User: The target is a DUF3343 domain-containing protein from Eubacteriales.

Target sequence: MSEHQYTILLVYSSSYAVRAEKILRKEGIDTKMIPIPRHISSNCGVCVRIHTDDVNDALEVLDNSNLPLDGVYNLD

Starting nanobody, numbered sequentially along the chain: QVQLVESGGGLVQAGGSLRLSCAASGSSFSSYGMGWYRQAPGKQRELVAAIFTSGSIYYADSVKGRFTLSRDNAKNTVYLQMNSLKPEDTAVYYCNVWAIGRYWGQGTQVTVSS

Folding the sequences together gives this model.
Amino acid sequence: MSEHQYTILLVYSSSYAVRAEKILRKEGIDTKMIPIPRHISSNCGVCVRIHTDDVNDALEVLDNSNLPLDGVYNLD
Amino acid sequence: QVQLVESGGGLVQAGGSLRLSCAASGSSFSSYGMGWYRQAPGKQRELVAAIFTSGSIYYADSVKGRFTLSRDNAKNTVYLQMNSLKPEDTAVYYCNVWAIGRYWGQGTQVTVSS
């Protein structure tokens, strides 16, 4: 059993976050919309959390949907 | 089907430059999105730069302004130009075309000495 490791995807708006969550979940990627962690940004907002092992699949899905990314950060 | 080969790594002093190449053997990948990743010992693999099918390019904050990703479709090759290298850039660098899945090659070692 691999350790749970998470990656967050920053997007340019809450509407992009909602859209990203929807399309990623449709493709079977375990996805959660969470507040942006304070150590990543002091701004209020939401981001999309996925398992780190799913990053390549997530990038492909977002690419196919032309959804721009603002950042990609591993969580420890 | 498609095999990707990373090359161009080496030992370089801080402030120096290297150019990494990601070349496909067999089939063209010019229409696919891809990412350059790196993994230092004891750390998670992290995305460094990516080019999307739209042509948009993403850079991690730690490399913005220093690394430049480019694509040469005629040669079926993607490049990562790394300038102003720092010791913290030391890692094994991998390329991956997202449509071909989870294969990770051996990568190319980049070592930056102070």
């Amino acid at each position: 059993m691999s350790e749970h490791q998470y990656t967050i995807l920053l997007v340019y708006s809450s509407s992009y976050a909602v859209r990203a969550e929807k399309i990623l979940r449709k493709e079977g990627i375990d996805t959660k919309m969470i507040p942006i962690p304070r150590h990543i940004s002091s701004n209020c907002g939401v981001c999309v959390r996925i398992h780190t092992d799913d990053v390549n699949d997530a990038l492909e899905v977002l690419d196919n949907s032309n959804l721009p990314l603002d950042g990609v950060y591993n969580l420890d | 089907q498609v095999q990707l080969v990373e090359s161009g790594g080496g030992l370089v002093q801080a402030g120096g430059s290297l150019r990494l190449s990601c070349a496909a053997s067999g089939s063209s990948f010019s229409s696919y999105g891809m990412g350059w990743y790196r993994q230092a010992p004891g750390k998670q693999r992290e995305l460094v730069a990516a080019i999307f099918t739209s042509g948009s390019i993403y850079y991690a904050d730690s490399v913005k302004g220093r690394f430049t990703l480019s694509r040469d479709n005629a040669k079926n090759t993607v490049y990562l130009q790394m300038n102003s290298l720092k010791p913290e850039d030391t890692a094994v660098y991998y390329c991956n075309v997202w449509a071909i899945g989870r294969y990770w090659g051996q990568g190319t070692q980049v070592t930056v000495s102070s």

Expert: All structures and effects on binding discussed here are computed, and none has been checked by experiment.

User: What does Trp98Leu do in the nanobody's CDR3?

Expert: It is predicted to be very harmful. The tryptophan lies against target Leu59, Glu60 and Asp63, and with leucine the model finds no reliable binding arrangement. The starting design may depend on that broad ring to cover the helix, so it remains the current lead.

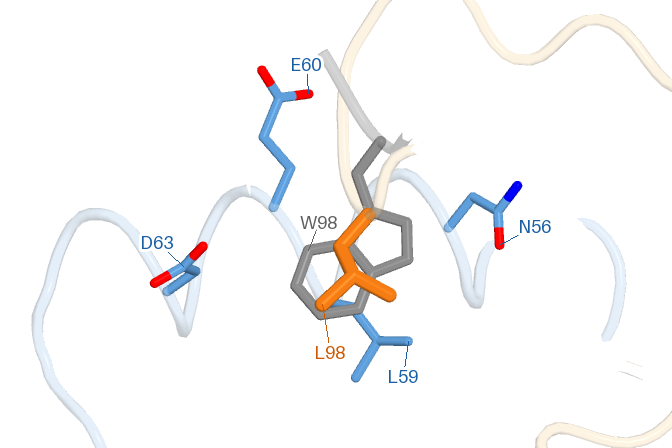
Trp98Leu laid onto the earlier pose near target Leu59, Glu60 and Asp63, with the old side chain gray, the new one orange and target residues blue. Here and below, any dashes link polar atoms that lie close in one sampled model; the text counts only contacts that most of the models share.

User: What about Tyr58Val in CDR2, with Ala99Gly and Ile100Arg in CDR3?

Expert: This design scores far above the start and becomes the current lead. Val58 keeps the tyrosine's packing against target Gly71 and Val72, though it gives up a hydrogen bond to the Val72 backbone. Gly99 forms a backbone hydrogen bond to target Glu60, which alanine only grazed. Position 100 has no lasting contact before or after.

Elsewhere, the nanobody's Tyr37, Gln44 and Glu46 gain contacts with target Asn56, Asp53 and Asn74, respectively, while its Asn96 loses a hydrogen bond to Asn56. Smaller side chains may let the surfaces settle together, but no single substitution can be credited.

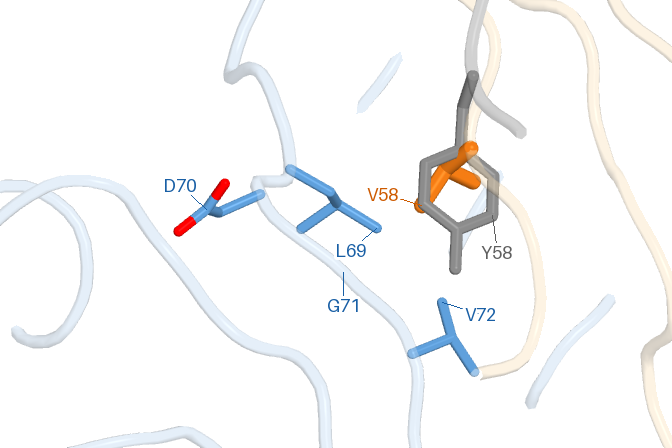
Tyr58Val beside target Leu69, Asp70, Gly71 and Val72.

User: How does that lead fare with Val58Tyr, Trp98Leu and Arg102Glu?

Expert: It falls far below its previous standing, with no dependable pose. The substitutions restore the bulky tyrosine, remove the tryptophan's packing and its hydrogen bond to target Asp63, and reverse the charge that paired with target Asp57. Repulsion there is plausible, but the three effects cannot be separated.

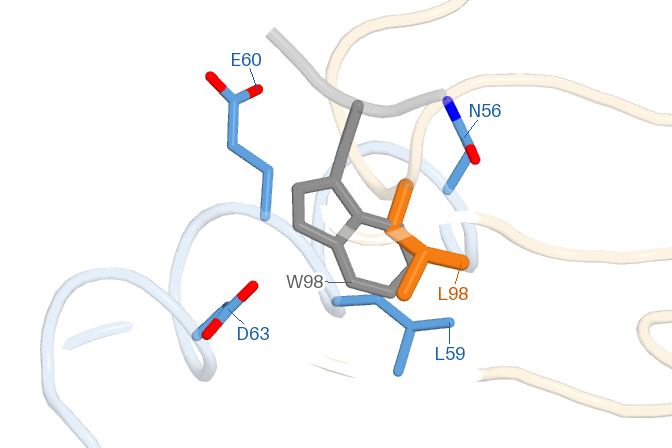
Trp98Leu laid onto the earlier pose, with target Asn56, Leu59, Glu60 and Asp63.

User: And Ala50Ser, Asn96Phe and Arg102His?

Expert: Together they are predicted to be very harmful, and the model cannot place the nanobody convincingly. In the current lead, Ala50 just brushes target Leu59, Asn96 brushes target Asn56, and Arg102 forms the salt bridge to target Asp57. A phenyl ring at 96 might crowd the interface, though any of the three could be responsible.

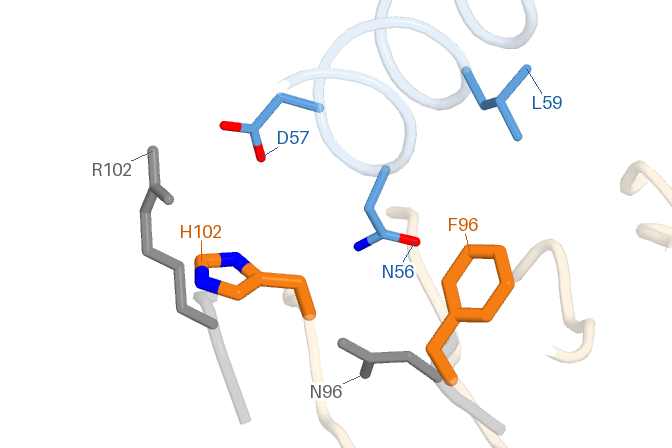
Arg102His and Asn96Phe laid onto the earlier pose near target Asn56, Asp57 and Leu59.

User: What happens with Phe52Glu in CDR2?

Expert: The design scores far below the current lead. Phe52 rests against target Asp63 and Leu69, whereas glutamate yields no trustworthy complex. Putting a negative charge beside an aspartate and a leucine probably both introduces repulsion and sacrifices nonpolar packing.

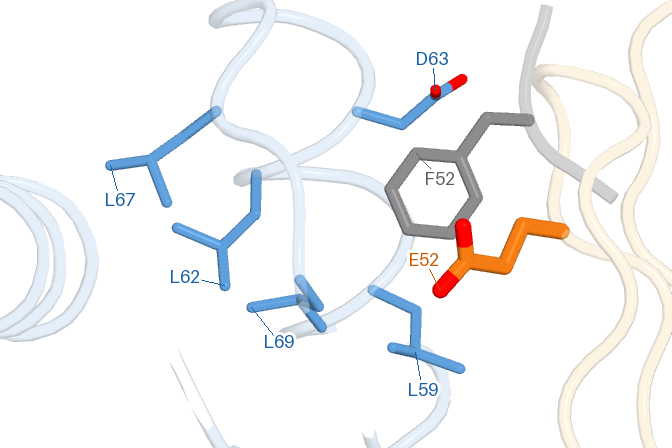
Phe52Glu among target Leu59, Leu62, Asp63, Leu67 and Leu69.

User: What does Arg102His do alone?

Expert: It is predicted to be harmless, scoring about level with the current lead, which is kept. The salt bridge to target Asp57 dwindles to a faint contact, while the nanobody's Glu46 gains a hydrogen bond to target Asn74 and its Phe52 reaches target Leu62. The salt bridge therefore looks dispensable, and the earlier drop probably involved Ala50Ser or Asn96Phe.

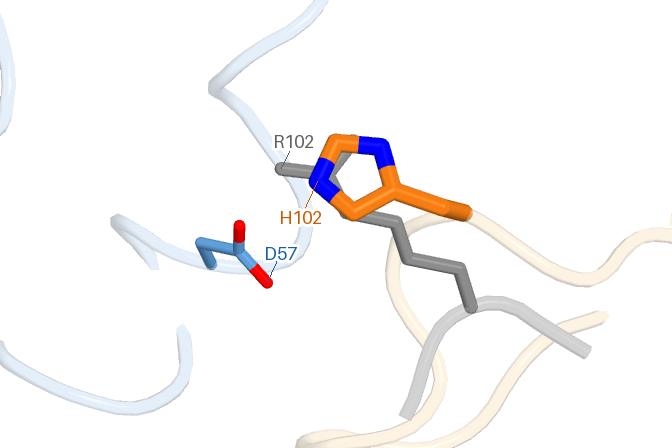
Arg102His next to target Asp57.

User: How about Thr53Ile and Ser54Phe in CDR2, plus Asn96Arg?

Expert: That combination is predicted to be very harmful, leaving the pose uncertain. Thr53 packs against target Asp63 and hydrogen-bonds to it through both backbone and side chain. Isoleucine lacks the hydroxyl, which may cost part of that grip. Ser54 and Asn96, only lightly in contact with target Asp63 and Asn56, also become much larger, so the cause is unresolved.

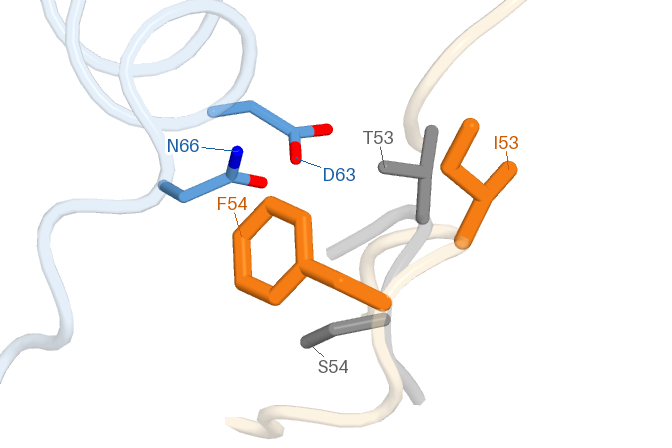
Ser54Phe and Thr53Ile laid onto the earlier pose near target Asp63 and Asn66.

User: What comes of Phe52Ile, Val58Ile and Gly101Ser?

Expert: They score far below the current lead. Ile52 still meets target Asp63 but trades Leu69 for Leu59, and Ile58 keeps target Val72 but trades Gly71 for Leu59. Position 101 stays out of steady contact. Both isoleucines are hydrophobic, so shape may matter as much as greasiness here, although serine could also alter the CDR3 loop.

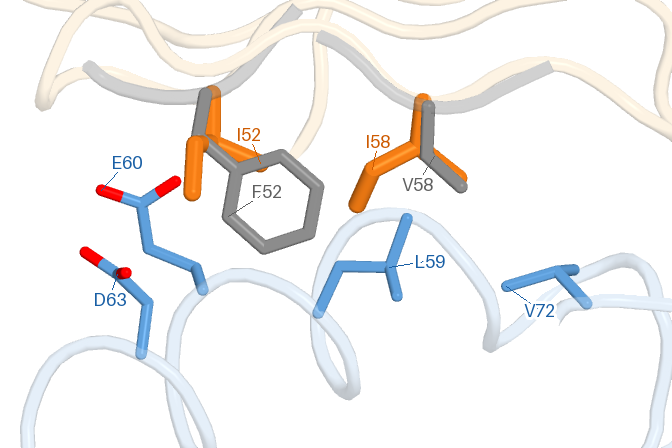
Phe52Ile and Val58Ile with target Leu59, Glu60, Asp63 and Val72, the old binder laid onto the new pose.

User: And Val58Arg, Val97Thr and Gly99Arg?

Expert: A very harmful set, according to the prediction. Arg58 hydrogen-bonds to target Tyr12 and the Leu69 backbone, but abandons the packing on Gly71 and Val72. Arg99 loses glycine's backbone bond to target Glu60 and scarcely reaches that residue despite its opposite charge. Position 97 only skims target Asn56 either way, and the nanobody's Thr53 stops packing on target Asp63. The new polar bonds apparently do not repay the lost fit.

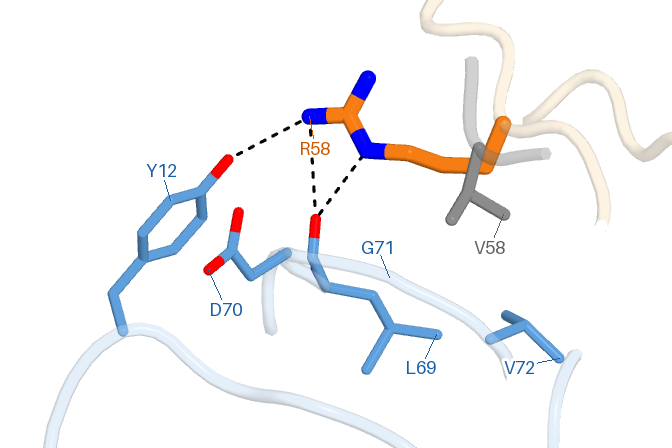
Val58Arg with target Tyr12, Leu69, Asp70, Gly71 and Val72.

User: What is the effect of Gly99Phe?

Expert: It is predicted to be very harmful. Glycine's backbone bonds to target Glu60, while the phenylalanine design has no well-defined pose. A large side chain may keep the loop from approaching the helix, or disfavor a backbone shape that glycine allows.

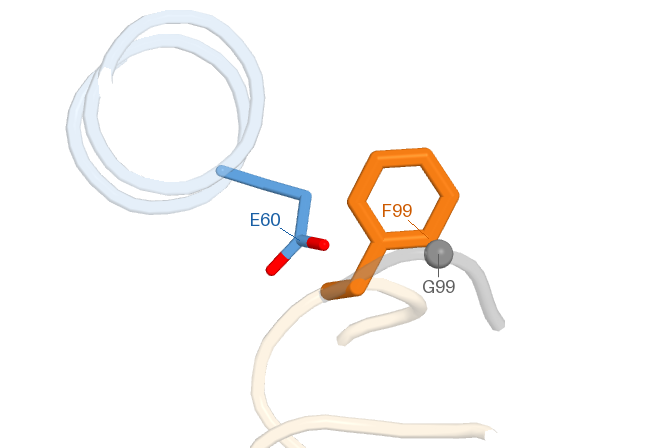
Gly99Phe beside target Glu60.

User: What about Trp98Leu by itself on the current lead?

Expert: Here it is predicted to be helpful, and this design becomes the current lead. Leucine keeps the packing on target Leu59 and Glu60 but drops tryptophan's contacts with Asp63. The nanobody's Val97 gains a backbone hydrogen bond to target Asn56, and Gly99 switches its backbone bond from Glu60 to Asn56. Its Val58 reaches target Leu69 and its Glu46 bonds to target Asn74, while the Arg102 salt bridge disappears.

The smaller side chain seems to let CDR3 settle differently. Both earlier designs with Leu98 had Tyr58, and one also had Ala99, so the benefit evidently depends on the surrounding sequence.

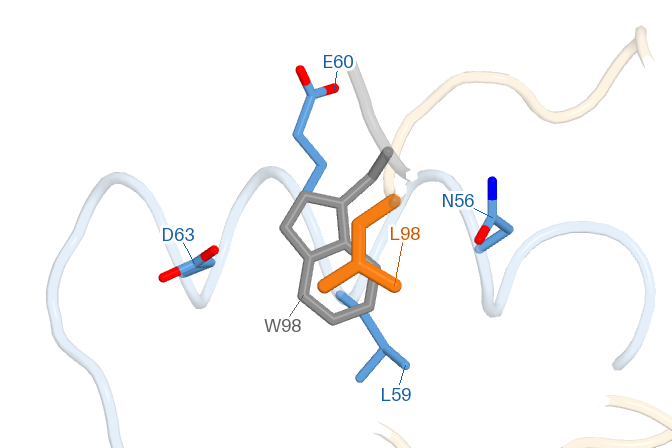
Trp98Leu against target Asn56, Leu59, Glu60 and Asp63.

User: How do Phe52Met, Tyr59Phe and Asn96Thr compare with that?

Expert: They score below the current lead. Phe52 spans target Leu59, Asp63 and Leu69, but methionine retains only Asp63. The nanobody's Phe59 gains a backbone-to-backbone hydrogen bond with target Val72, which tyrosine only grazed, and position 96 remains marginal at target Asn56. Losing both leucine contacts is a plausible cause, though it is not isolated.

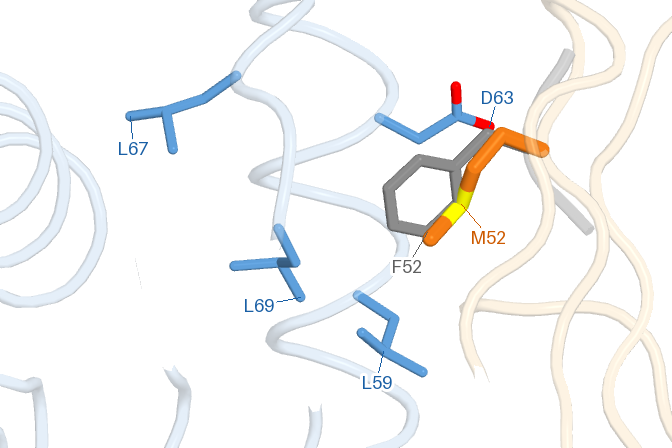
Phe52Met with target Leu59, Asp63, Leu67 and Leu69.

User: What do Ala50Lys, Val97Phe and Gly99Tyr do?

Expert: They are predicted to be very harmful, and no credible complex emerges. In the current lead, Val97 and Gly99 both bond to target Asn56 through their backbones, and two aromatic rings could prevent that close approach. Lys50 also brings a long, charged side chain to where alanine lightly met target Leu59.

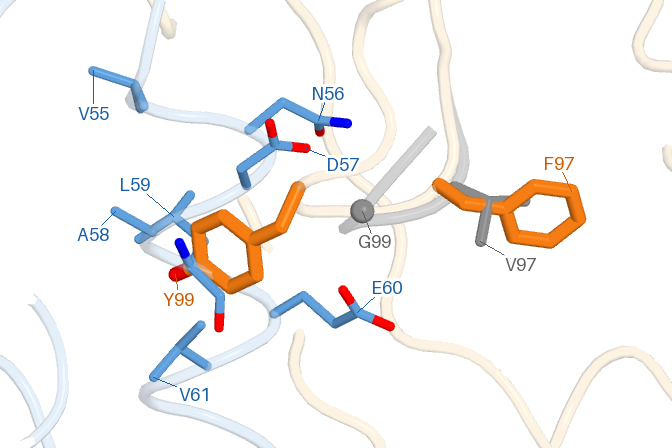
Gly99Tyr and Val97Phe laid onto the earlier pose along target Val55 through Val61.

User: And Phe52Asn, Tyr59Phe and Arg100Trp?

Expert: This design scores far below the current lead, and the nanobody adopts a different pose. Asn52 leaves target Leu59, Asp63 and Leu69 to pack on Gly71 and Tyr73 and bond to the Val72 backbone. The nanobody's Phe59 has no steady partner. Position 100, previously just within reach of target Asn56 and Asp57, now bonds through its backbone to Asp63 and packs on Asn66. These new contacts apparently make a poor replacement for the original arrangement.

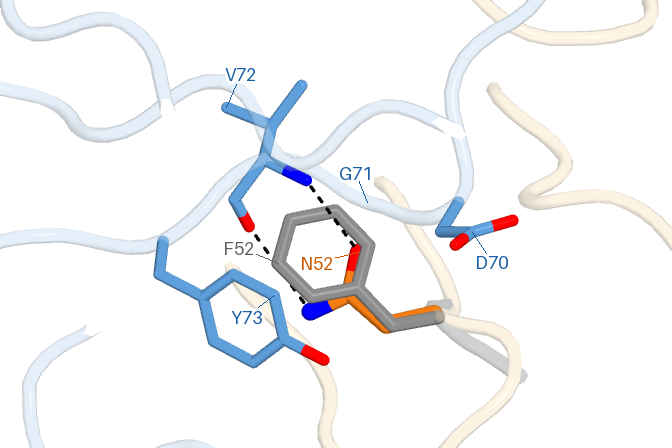
Phe52Asn near target Asp70, Gly71, Val72 and Tyr73, the old binder laid onto the new pose.

User: What about Val58Lys, Tyr59Asn and Asn96Gly?

Expert: The trio is predicted to be very harmful, with no settled placement on the target. Val58 fits against target Leu69, Gly71 and Val72, a largely nonpolar patch that probably suits lysine poorly. The nanobody's Tyr59 and Asn96 make only slight target contacts, but replacing them could disturb its own structure.

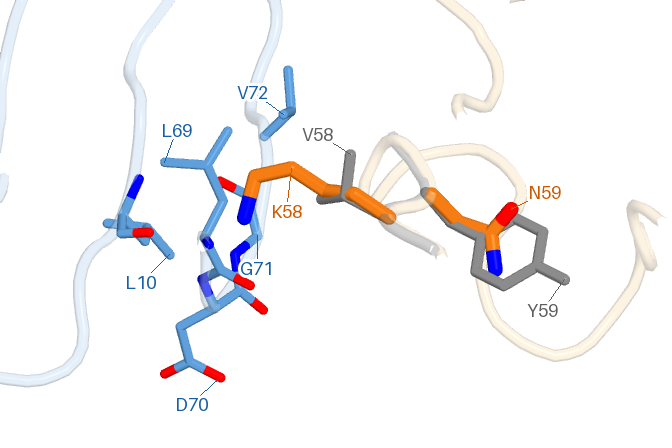
Val58Lys and Tyr59Asn laid onto the earlier pose near target Leu10 and Leu69 through Val72.

User: How does Val58Thr fare?

Expert: It is predicted to be harmless, with about the same score as the current lead, which stays. Threonine keeps the contact with target Leu69 but loses Gly71 and Val72, while the nanobody's Phe52 picks up target Leu62. Threonine closely resembles valine in shape, suggesting that compactness matters more here than being entirely nonpolar.

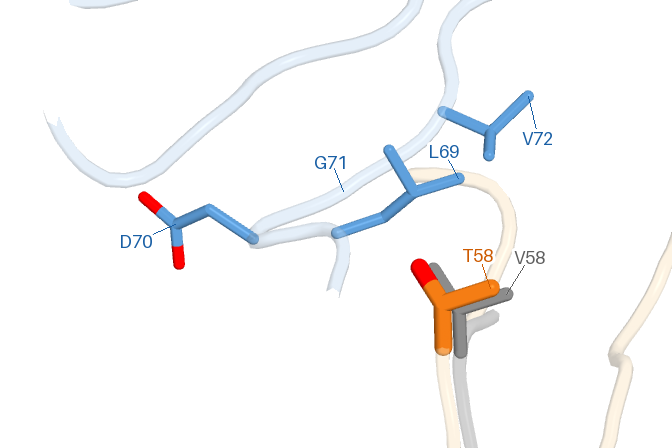
Val58Thr beside target Leu69, Asp70, Gly71 and Val72.

User: And Phe52Lys, Tyr59Trp and Gly99Lys?

Expert: They score far below the current lead and give no reliable pose. The lysines replace the ring lying on target Leu59, Asp63 and Leu69 and the glycine whose backbone bonds to target Asn56. Tryptophan adds bulk where tyrosine skimmed target Gly71 and Val72. Complementing the helix's negative charge seems insufficient to offset these changes.

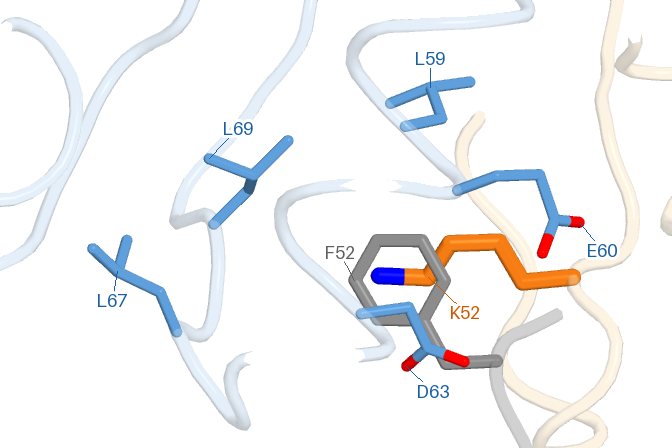
Phe52Lys among target Leu59, Glu60, Asp63, Leu67 and Leu69.

User: Which design is best overall, and what does this target want from a binder?

Expert: The best carries Tyr58Val, Trp98Leu, Ala99Gly and Ile100Arg. It scores far above the start, and its interface is predicted with confidence.

Final sequence: QVQLVESGGGLVQAGGSLRLSCAASGSSFSSYGMGWYRQAPGKQRELVAAIFTSGSIVYADSVKGRFTLSRDNAKNTVYLQMNSLKPEDTAVYYCNVLGRGRYWGQGTQVTVSS

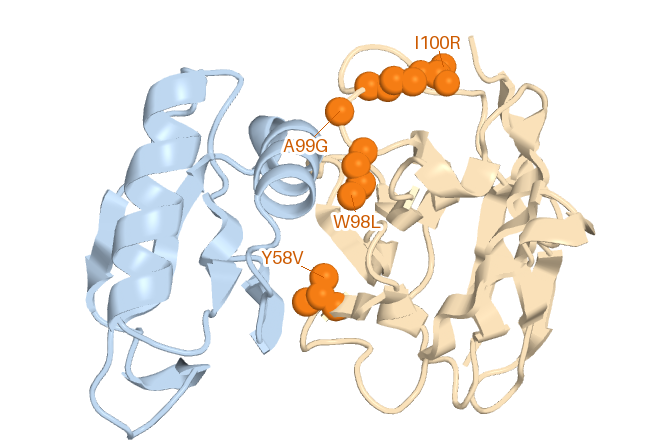
The whole final complex, with the target pale blue, the binder pale orange and side chains that differ from the start as orange spheres.

In CDR2, the predictions favor Phe52 across target Leu59, Asp63 and Leu69, Thr53 hydrogen-bonding to Asp63, and a compact valine or threonine at 58 beside Leu69. In CDR3, they favor Gly99, whose backbone joins that of Val97 in bonding to target Asn56. Leucine at 98 suits target Leu59 and Glu60, but is favored only alongside the other three substitutions.

The framework, never varied, carries the rest: Tyr37 meets target Asn56, Gln44 meets Gln5, Thr52 and Asp53, Glu46 meets Asn74, Leu47 covers Val55, Leu59 and Val72, and Asp61 meets Val72 and Tyr73.

The predictions argue against replacing the nanobody's Phe52, adding bulk at 99, or putting long, charged side chains at 58, although much of that evidence comes from combined substitutions. The salt bridge to target Asp57 appears optional. Overall, they favor close packing and backbone hydrogen bonds over added charge or size.